Side-chain changes in a minibinder for a Roadblock/LAMTOR2 domain protein

The target is a Roadblock/LAMTOR2 domain-containing protein from Myxococcia.

Target sequence: MNSTARSPIRVTPLPRPGRRVAERRKQRSKGTGDAIELALSAAAQGSDLDVVLIADDYGMLVASSSTDLDLEMLAAITPIVSRGRAKATIKRNGEHRDLSVKSIKVLGETLHVAALGGQPSTRALGVMRSVTAARRILG

Starting binder sequence: SSEAAELAESDLETAEELMRLFKEGGSSVSKKTLKLAKAQYKADKDYAKNALKNAENSPDKEQGKKDIKILKKVIKKFDKLIEEVQKLIN

A model of the two together, with the target as the first chain:
Amino acid sequence: MNSTARSPIRVTPLPRPGRRVAERRKQRSKGTGDAIELALSAAAQGSDLDVVLIADDYGMLVASSSTDLDLEMLAAITPIVSRGRAKATIKRNGEHRDLSVKSIKVLGETLHVAALGGQPSTRALGVMRSVTAARRILG
Amino acid sequence: SSEAAELAESDLETAEELMRLFKEGGSSVSKKTLKLAKAQYKADKDYAKNALKNAENSPDKEQGKKDIKILKKVIKKFDKLIEEVQKLIN
């Protein structure tokens, strides 16, 4: 019902910093972006998480659940946390929030699915649900 | 592909850890969470089954045989996890 609200993207290409010039976005990528972000929001909501996000191996944000959090730092650290295979703790509002990361391959590209907050079991489930969504929607 | 078999094994590892956390949490784990986990285990099993089908049709027969063995084990363990989570729901 809502894809028509984004028609300006078709008119003005929005290149990514440092990579813009050679390629232009198509309307189809807007539909994929909406679908993955809805799925991540459902996973975050269903598991009572602060946020779920996907980052590429360069630490650039690919998608996230709906949030008011500033995700640039979280996205940047996900490849590092993933390589350590360790849970990381982020301090937020005087409280420690645990971060769990799982790496996957989608169309030959490494993506990192990260979830912040919640309880250990629900956070693990949120990551698993988000990985399933990423494989289905982005693959 | 061996990549899909590795990913299916990684899914199983995470699923088994989740089951340990459920057992540690006992009654504090809500039935809503357990039902979502059951659905997720079924989805991960389906990924492994699809990977198994692809391994059976692989042009690399030697790697395909290795992947088939891994994936059949993963599927069997997901079946057990699905039964276990259903017991926790009941």

Every structure and every verdict on binding here comes from computation rather than measurement.

1. What happens if the starting binder, our baseline, takes two mutations, D to W at position 11 and Q to W at position 40? Prediction: The design is far less likely to bind. In the baseline, D11 on the binder's first helix forms salt bridges with target K102 and R135. Q40, on its second helix, lies against target L125, M128 and R129, and hydrogen bonds to T132 and the backbone of M128. With both tryptophans, the model cannot place the binder reliably. Bulky rings may fit poorly at these polar contacts, but this pair cannot apportion the blame.

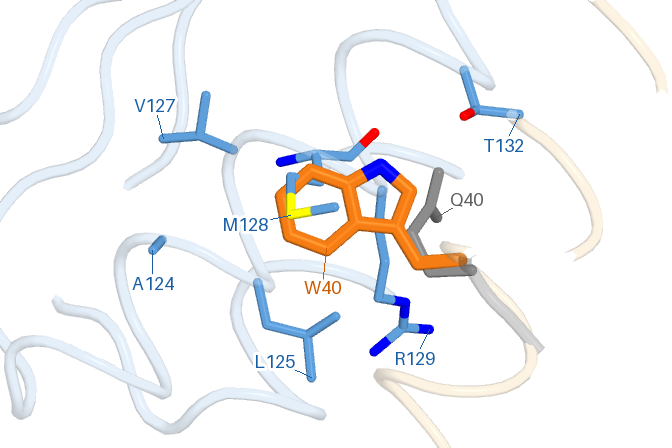
Q to W at position 40, with the variant overlaid on the baseline pose near target L125, M128, R129 and T132 (old side chain gray, new one orange, target residues blue). These views use one predicted model apiece and draw its polar contacts as dashes; the text goes by what most predictions agree on, which may be fewer bonds.

2. How does S to F at position 10 compare with the baseline? Prediction: It gives a much poorer predicted binder. S10, on the binder's first helix, hydrogen bonds with target K102, including through backbone atoms, whereas the variant has no dependable bound structure. A backbone bond requires a close approach, which a small serine probably allows and a phenyl ring obstructs.

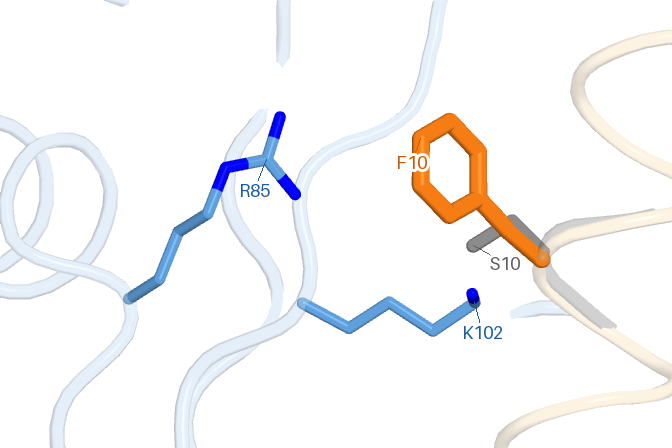
S to F at position 10, with the variant overlaid on the baseline pose near target R85 and K102.

3. What about T to H at position 33, on the second helix? Prediction: The design is about as likely to bind as the baseline, which stays. Binder T33 only grazes target T122 and L125, while histidine rests against both and hydrogen bonds to the backbone of G46. Binder K32 also reaches G46. However, binder A37 and Q40 lose contact with target L125, and binder D11 loses its salt bridge to K102. The gains and losses appear to cancel.

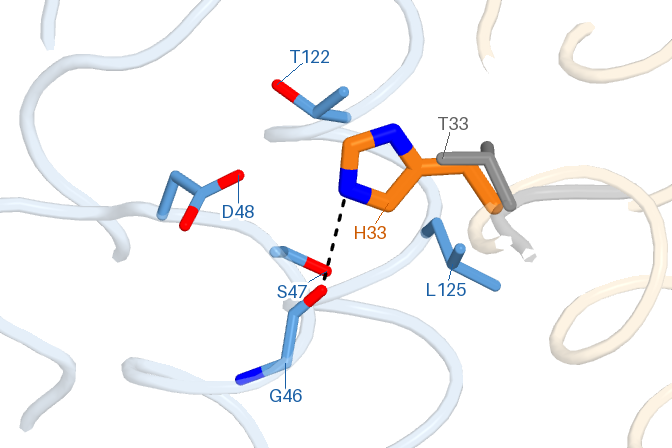
T to H at position 33, beside target G46, T122 and L125.

4. Suppose we combine E to D at position 3 with L to N at position 36? Prediction: The pair is predicted to impair binding. E3, near the start of the binder's first helix, lies along target K105 and forms a salt bridge with it. Aspartate has the same charge but a shorter reach, and makes no lasting contact. On the second helix, L36 brushes target G46, L125 and R129, whereas asparagine brushes only L125. Binder A37 also leaves L125. The lost salt bridge is a plausible cause, though neither mutation is tested alone.

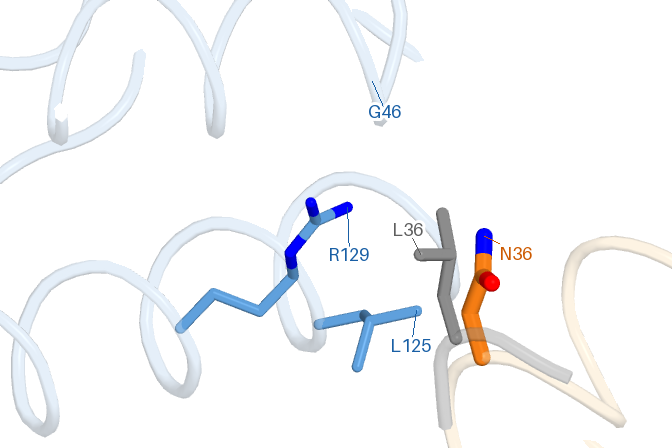
L to N at position 36, beside target G46, L125 and R129.

5. What does Q to W at position 40 do by itself? Prediction: By the model, binding becomes far less likely. Glutamine's close fit against target L125, M128 and R129 gives way to a complex that cannot be modelled with confidence. This mutation alone is therefore enough for a large loss, without the change at position 11. An amide can both donate and accept hydrogen bonds, and the larger indole probably cannot reproduce those to target T132 and the M128 backbone.

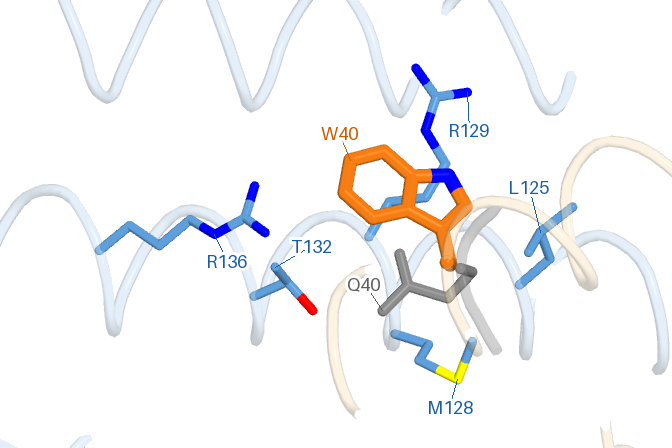
Q to W at position 40, beside target L125, M128, R129, T132 and R136.

6. What follows from L to A at position 18 together with L to N at position 36? Prediction: This is a poorer predicted binder. L18, on the binder's first helix, spans target S121, L125 and M128, but alanine reaches only M128. Binder N36 now sits against target L125 and R129, while binder L7 and D44 gain contacts with target R135 and T132, respectively. Target K102 loses its backbone bond with binder S10 and its salt bridge with D11, and binder A37 leaves L125. Reduced nonpolar coverage may explain the result, but the asparagine, shared with design 4, could also contribute.

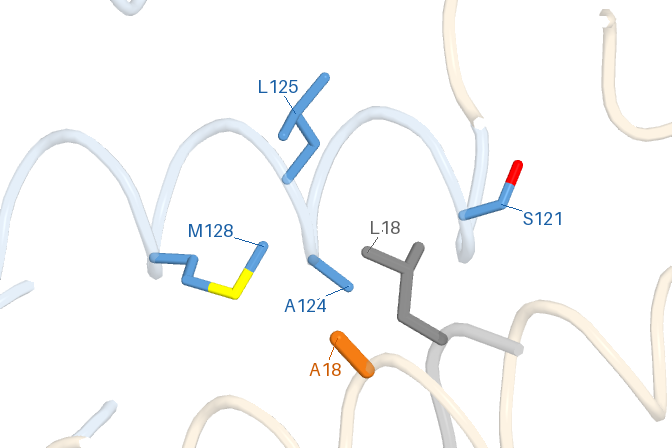
L to A at position 18, beside target S121, A124, L125 and M128.

7. How does the first helix respond to L to F at position 21? Prediction: The mutation is predicted to impair binding. Leucine touches target P120 and S121, and phenylalanine adds A124. Binder L18 also reaches A124, binder L7 meets target R135, and binder E17 pairs with target K102. Yet K102 loses its bonds to binder S10 and D11. The larger ring may shift the helix, trading useful polar contacts for less valuable ones.

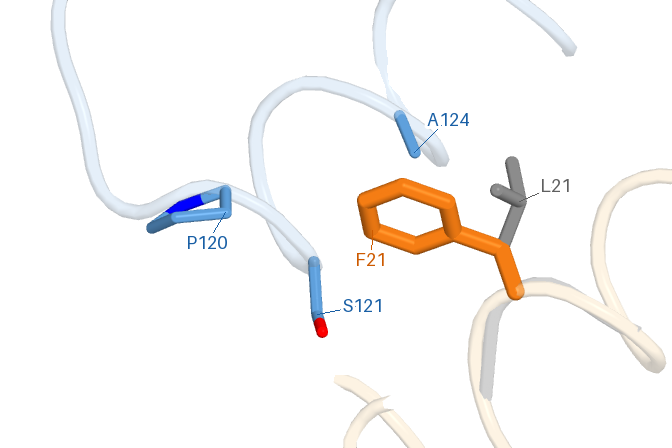
L to F at position 21, with the old binder overlaid on the new pose near target P120, S121 and A124.

8. What would you expect from D to E at position 11? Prediction: The result is a far poorer predicted binder. Aspartate's salt bridges to target K102 and R135 disappear, and glutamate only skims target M128 and T132. Binder S10 also loses its backbone bond with K102. New contacts from binder L7, L18 and L36 do not make up the difference. The longer side chain may carry its charge away from the positive partners, so conserving charge need not conserve an interaction.

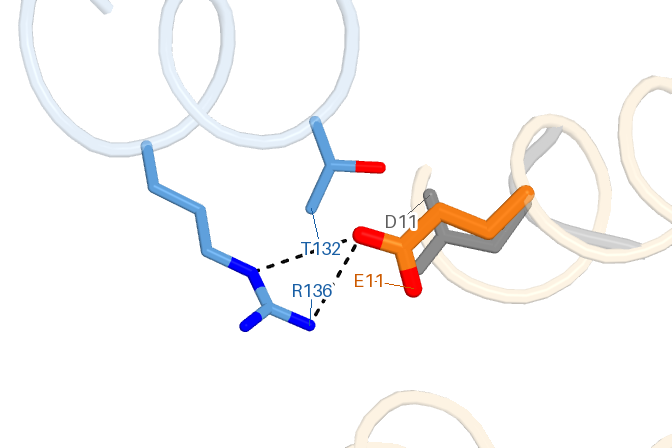
D to E at position 11, with the old binder overlaid on the new pose near target T132 and R136.

9. And the same exchange on the second helix, D to E at position 46? Prediction: Modelled binding is essentially unchanged, and the starting binder remains the baseline. Neither side chain keeps any regular contact with the target, which probably explains why the extra length matters so little here.

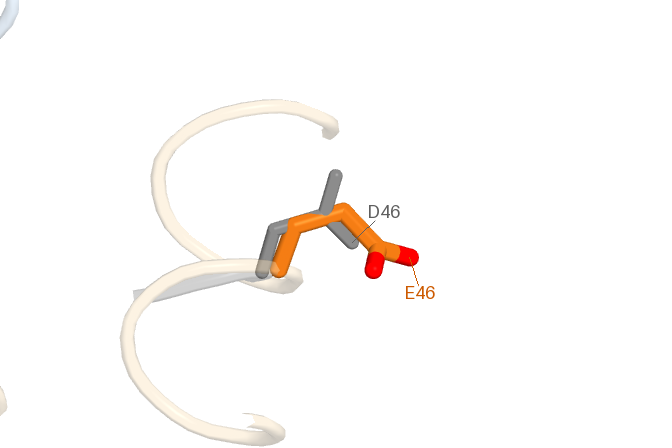
D to E at position 46, with no target residue close enough to be drawn.

10. What comes of T to S at position 14 plus D to T at position 44? Prediction: The design is a better predicted binder and becomes the baseline, carrying both mutations forward. On the first helix, serine keeps threonine's contact with target M128 and adds a hydrogen bond to K102. Position 44, on the second helix, only grazes target M128 and T132 before and after. Binder A15 now meets M128 and binder L18 meets A124, although D11 gives up its salt bridge to target K102. The smaller serine may let the helix settle closer, or removing a charge near M128 may help. Neither mutation can take the credit alone.

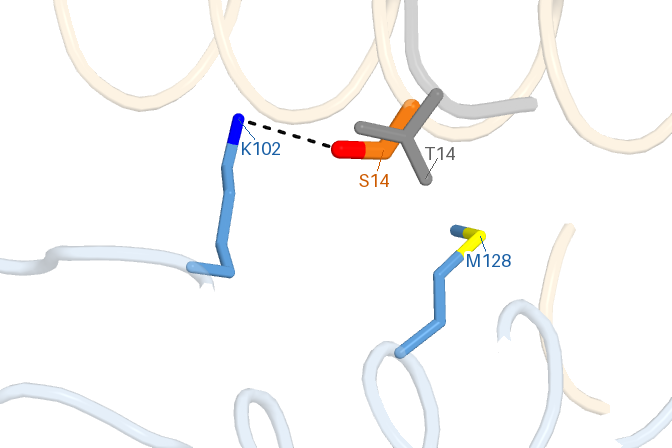
T to S at position 14, beside target K102 and M128.

11. On this baseline, what is the effect of A to S at position 15 and A to E at position 37? Prediction: Together they are predicted to impair binding severely. Binder A15 rests on target M128 and binder A37 on target L125, but the variant finds no convincing docked position. Both mutations put polar groups against nonpolar side chains. Burying glutamate's charge could be especially costly, though its effect is not separated from serine's.

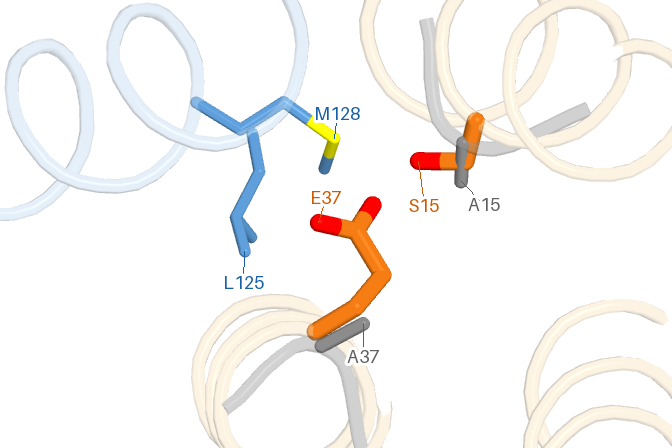
A to E at position 37 and A to S at position 15, with the variant overlaid on the baseline pose near target L125 and M128.

12. How do L to K at position 36 and Q to D at position 40 fare? Prediction: The model makes this design much less likely to bind. Binder L36 has only glancing contacts, while Q40 both fits against the target helix and hydrogen bonds to it. The variant's placement is too uncertain for new contacts to be read. Aspartate is shorter than glutamine and lacks its hydrogen bond donor, a plausible problem at the target M128 backbone. The lysine might also be repelled by target R129.

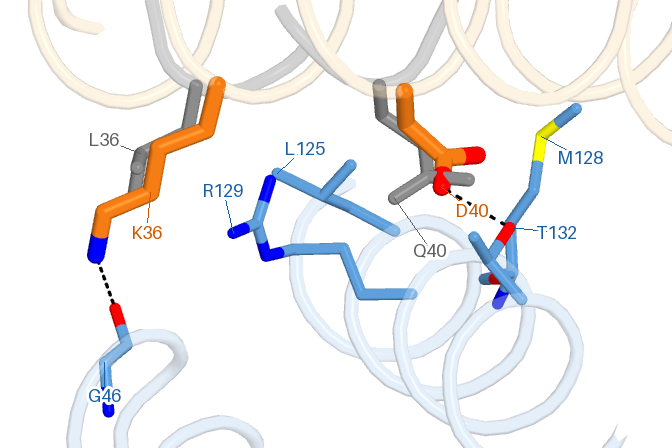
Q to D at position 40 and L to K at position 36, beside target G46, L125, M128, R129 and T132.

13. Where does D to Q at position 11 leave us? Prediction: It is neither a clearly better nor a clearly poorer predicted binder, so D11 stays. The salt bridge to target R135 goes, but glutamine lies against M128 and V131 and hydrogen bonds to T132 and the M128 backbone. Binder E3 gains contacts with target L107 and G108, while binder S10 loses its backbone bond and L18 leaves target A124 and M128. Glutamine is about as long as glutamate, so length alone seems not to explain design 8. A neutral amide may suit this spot where a displaced charge does not, although the two baselines differ.

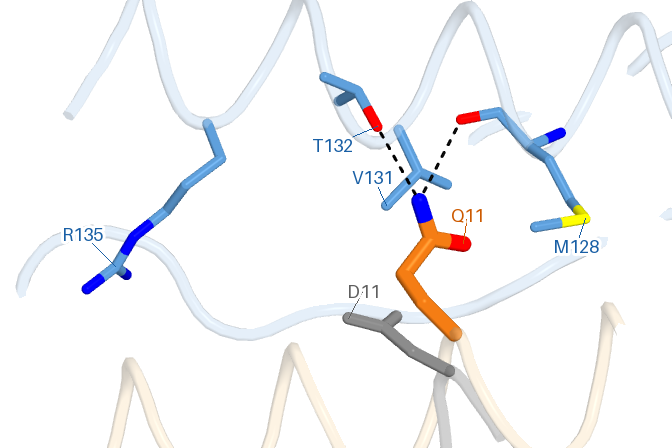
D to Q at position 11, beside target M128, V131, T132 and R135.

14. What if A to V at position 37 accompanies Q to H at position 40? Prediction: A much poorer predicted binder results. Valine touches target M128 in place of L125. Histidine keeps contact with M128 and a hydrogen bond to T132, but loses L125, R129 and the bond to the M128 backbone. Binder S14 and A15 come away from M128, and binder L18 from S121. Binder E3 and D11 gain salt bridges, and L36 meets target R129. Those gains apparently cannot replace a close fit along the target helix, though either mutation could be responsible.

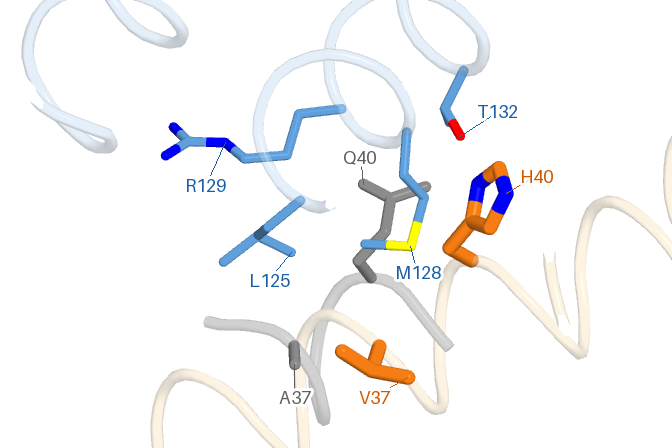
Q to H at position 40 and A to V at position 37, beside target L125, M128, R129 and T132.

15. What does one aromatic ring for another, Y to W at position 41, bring? Prediction: It is predicted to impair binding greatly. Both rings reach from the second helix to target M128. With tryptophan, however, binder L18 loses contact with M128, Q40 loses its bond to that residue's backbone, and S10 loses its backbone bond with target K102. Binder T33 does gain contact with target T122. The larger ring probably disturbs the fit of its neighbours around the methionine.

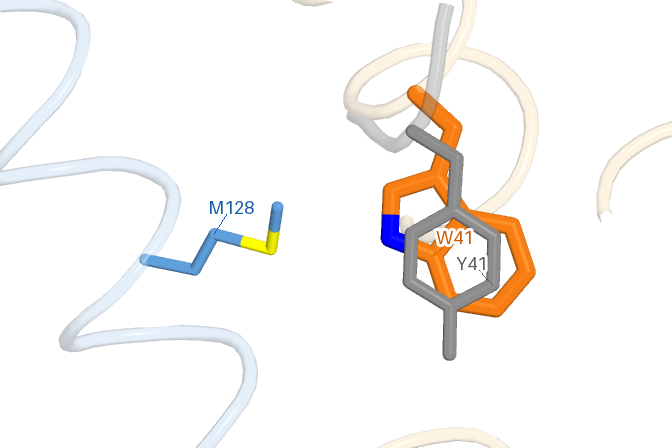
Y to W at position 41, beside target M128.

16. How does L to G at position 7, on the first helix, turn out? Prediction: The mutation is predicted to improve binding, and it joins the baseline. Leucine lies against target R135, which glycine scarcely reaches. Meanwhile, binder E3 gains contact with target V106 and hydrogen bonds to the backbone of L107 and G108. Glycine usually destabilizes a helix, but removing the side chain may let this end approach the target loop.

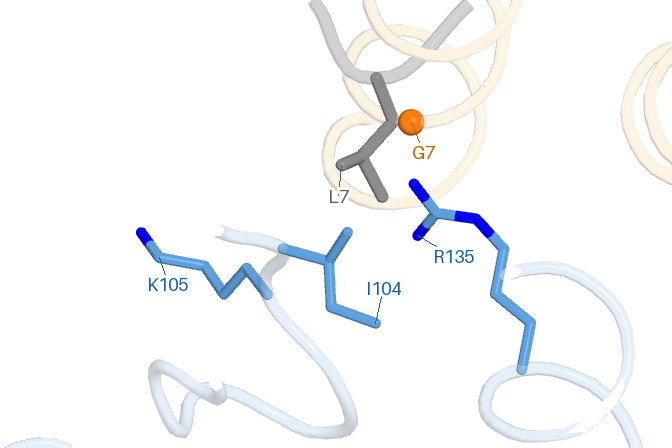
L to G at position 7, beside target I104, K105 and R135.

Design 16 is the best overall, a far better predicted binder than the start, with a confidently modelled interface. It carries L to G at position 7, T to S at position 14 and D to T at position 44.

Final binder sequence: SSEAAEGAESDLESAEELMRLFKEGGSSVSKKTLKLAKAQYKATKDYAKNALKNAENSPDKEQGKKDIKILKKVIKKFDKLIEEVQKLIN

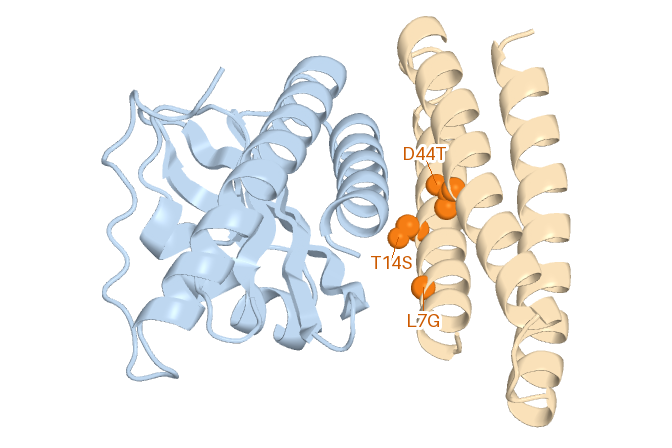
The whole final complex, with the target pale blue, the binder pale orange and the side chains that differ from the start as orange spheres.

What, then, does this target want from a binder? The predictions favor a close, largely nonpolar fit along the target helix bearing S121, L125 and M128. The binder supplies it with alanines at 15 and 37, leucines at 18 and 21, and the rings of F22 and Y41. Glutamine at 40 adds hydrogen bonds to target T132 and the M128 backbone, and every design replacing it is a far poorer predicted binder.

Along the target strand, the predictions favor small binder residues: serine at 10, glycine at 7, and serine at 14, tested only together with threonine at 44. Glutamate at 3 reaches target K105 and the following loop. Position 11 accepts aspartate, paired with target R135, or a hydrogen-bonding glutamine.

The predictions argue against phenylalanine at 10 or 21, tryptophan at 40 or 41, and glutamate at 11. Paired mutations suggest, less firmly, avoiding shorter side chains at 3 and 18 and polar ones at 15, 36 and 37. Here a new contact is best judged by what the rest of the interface gives up to make it.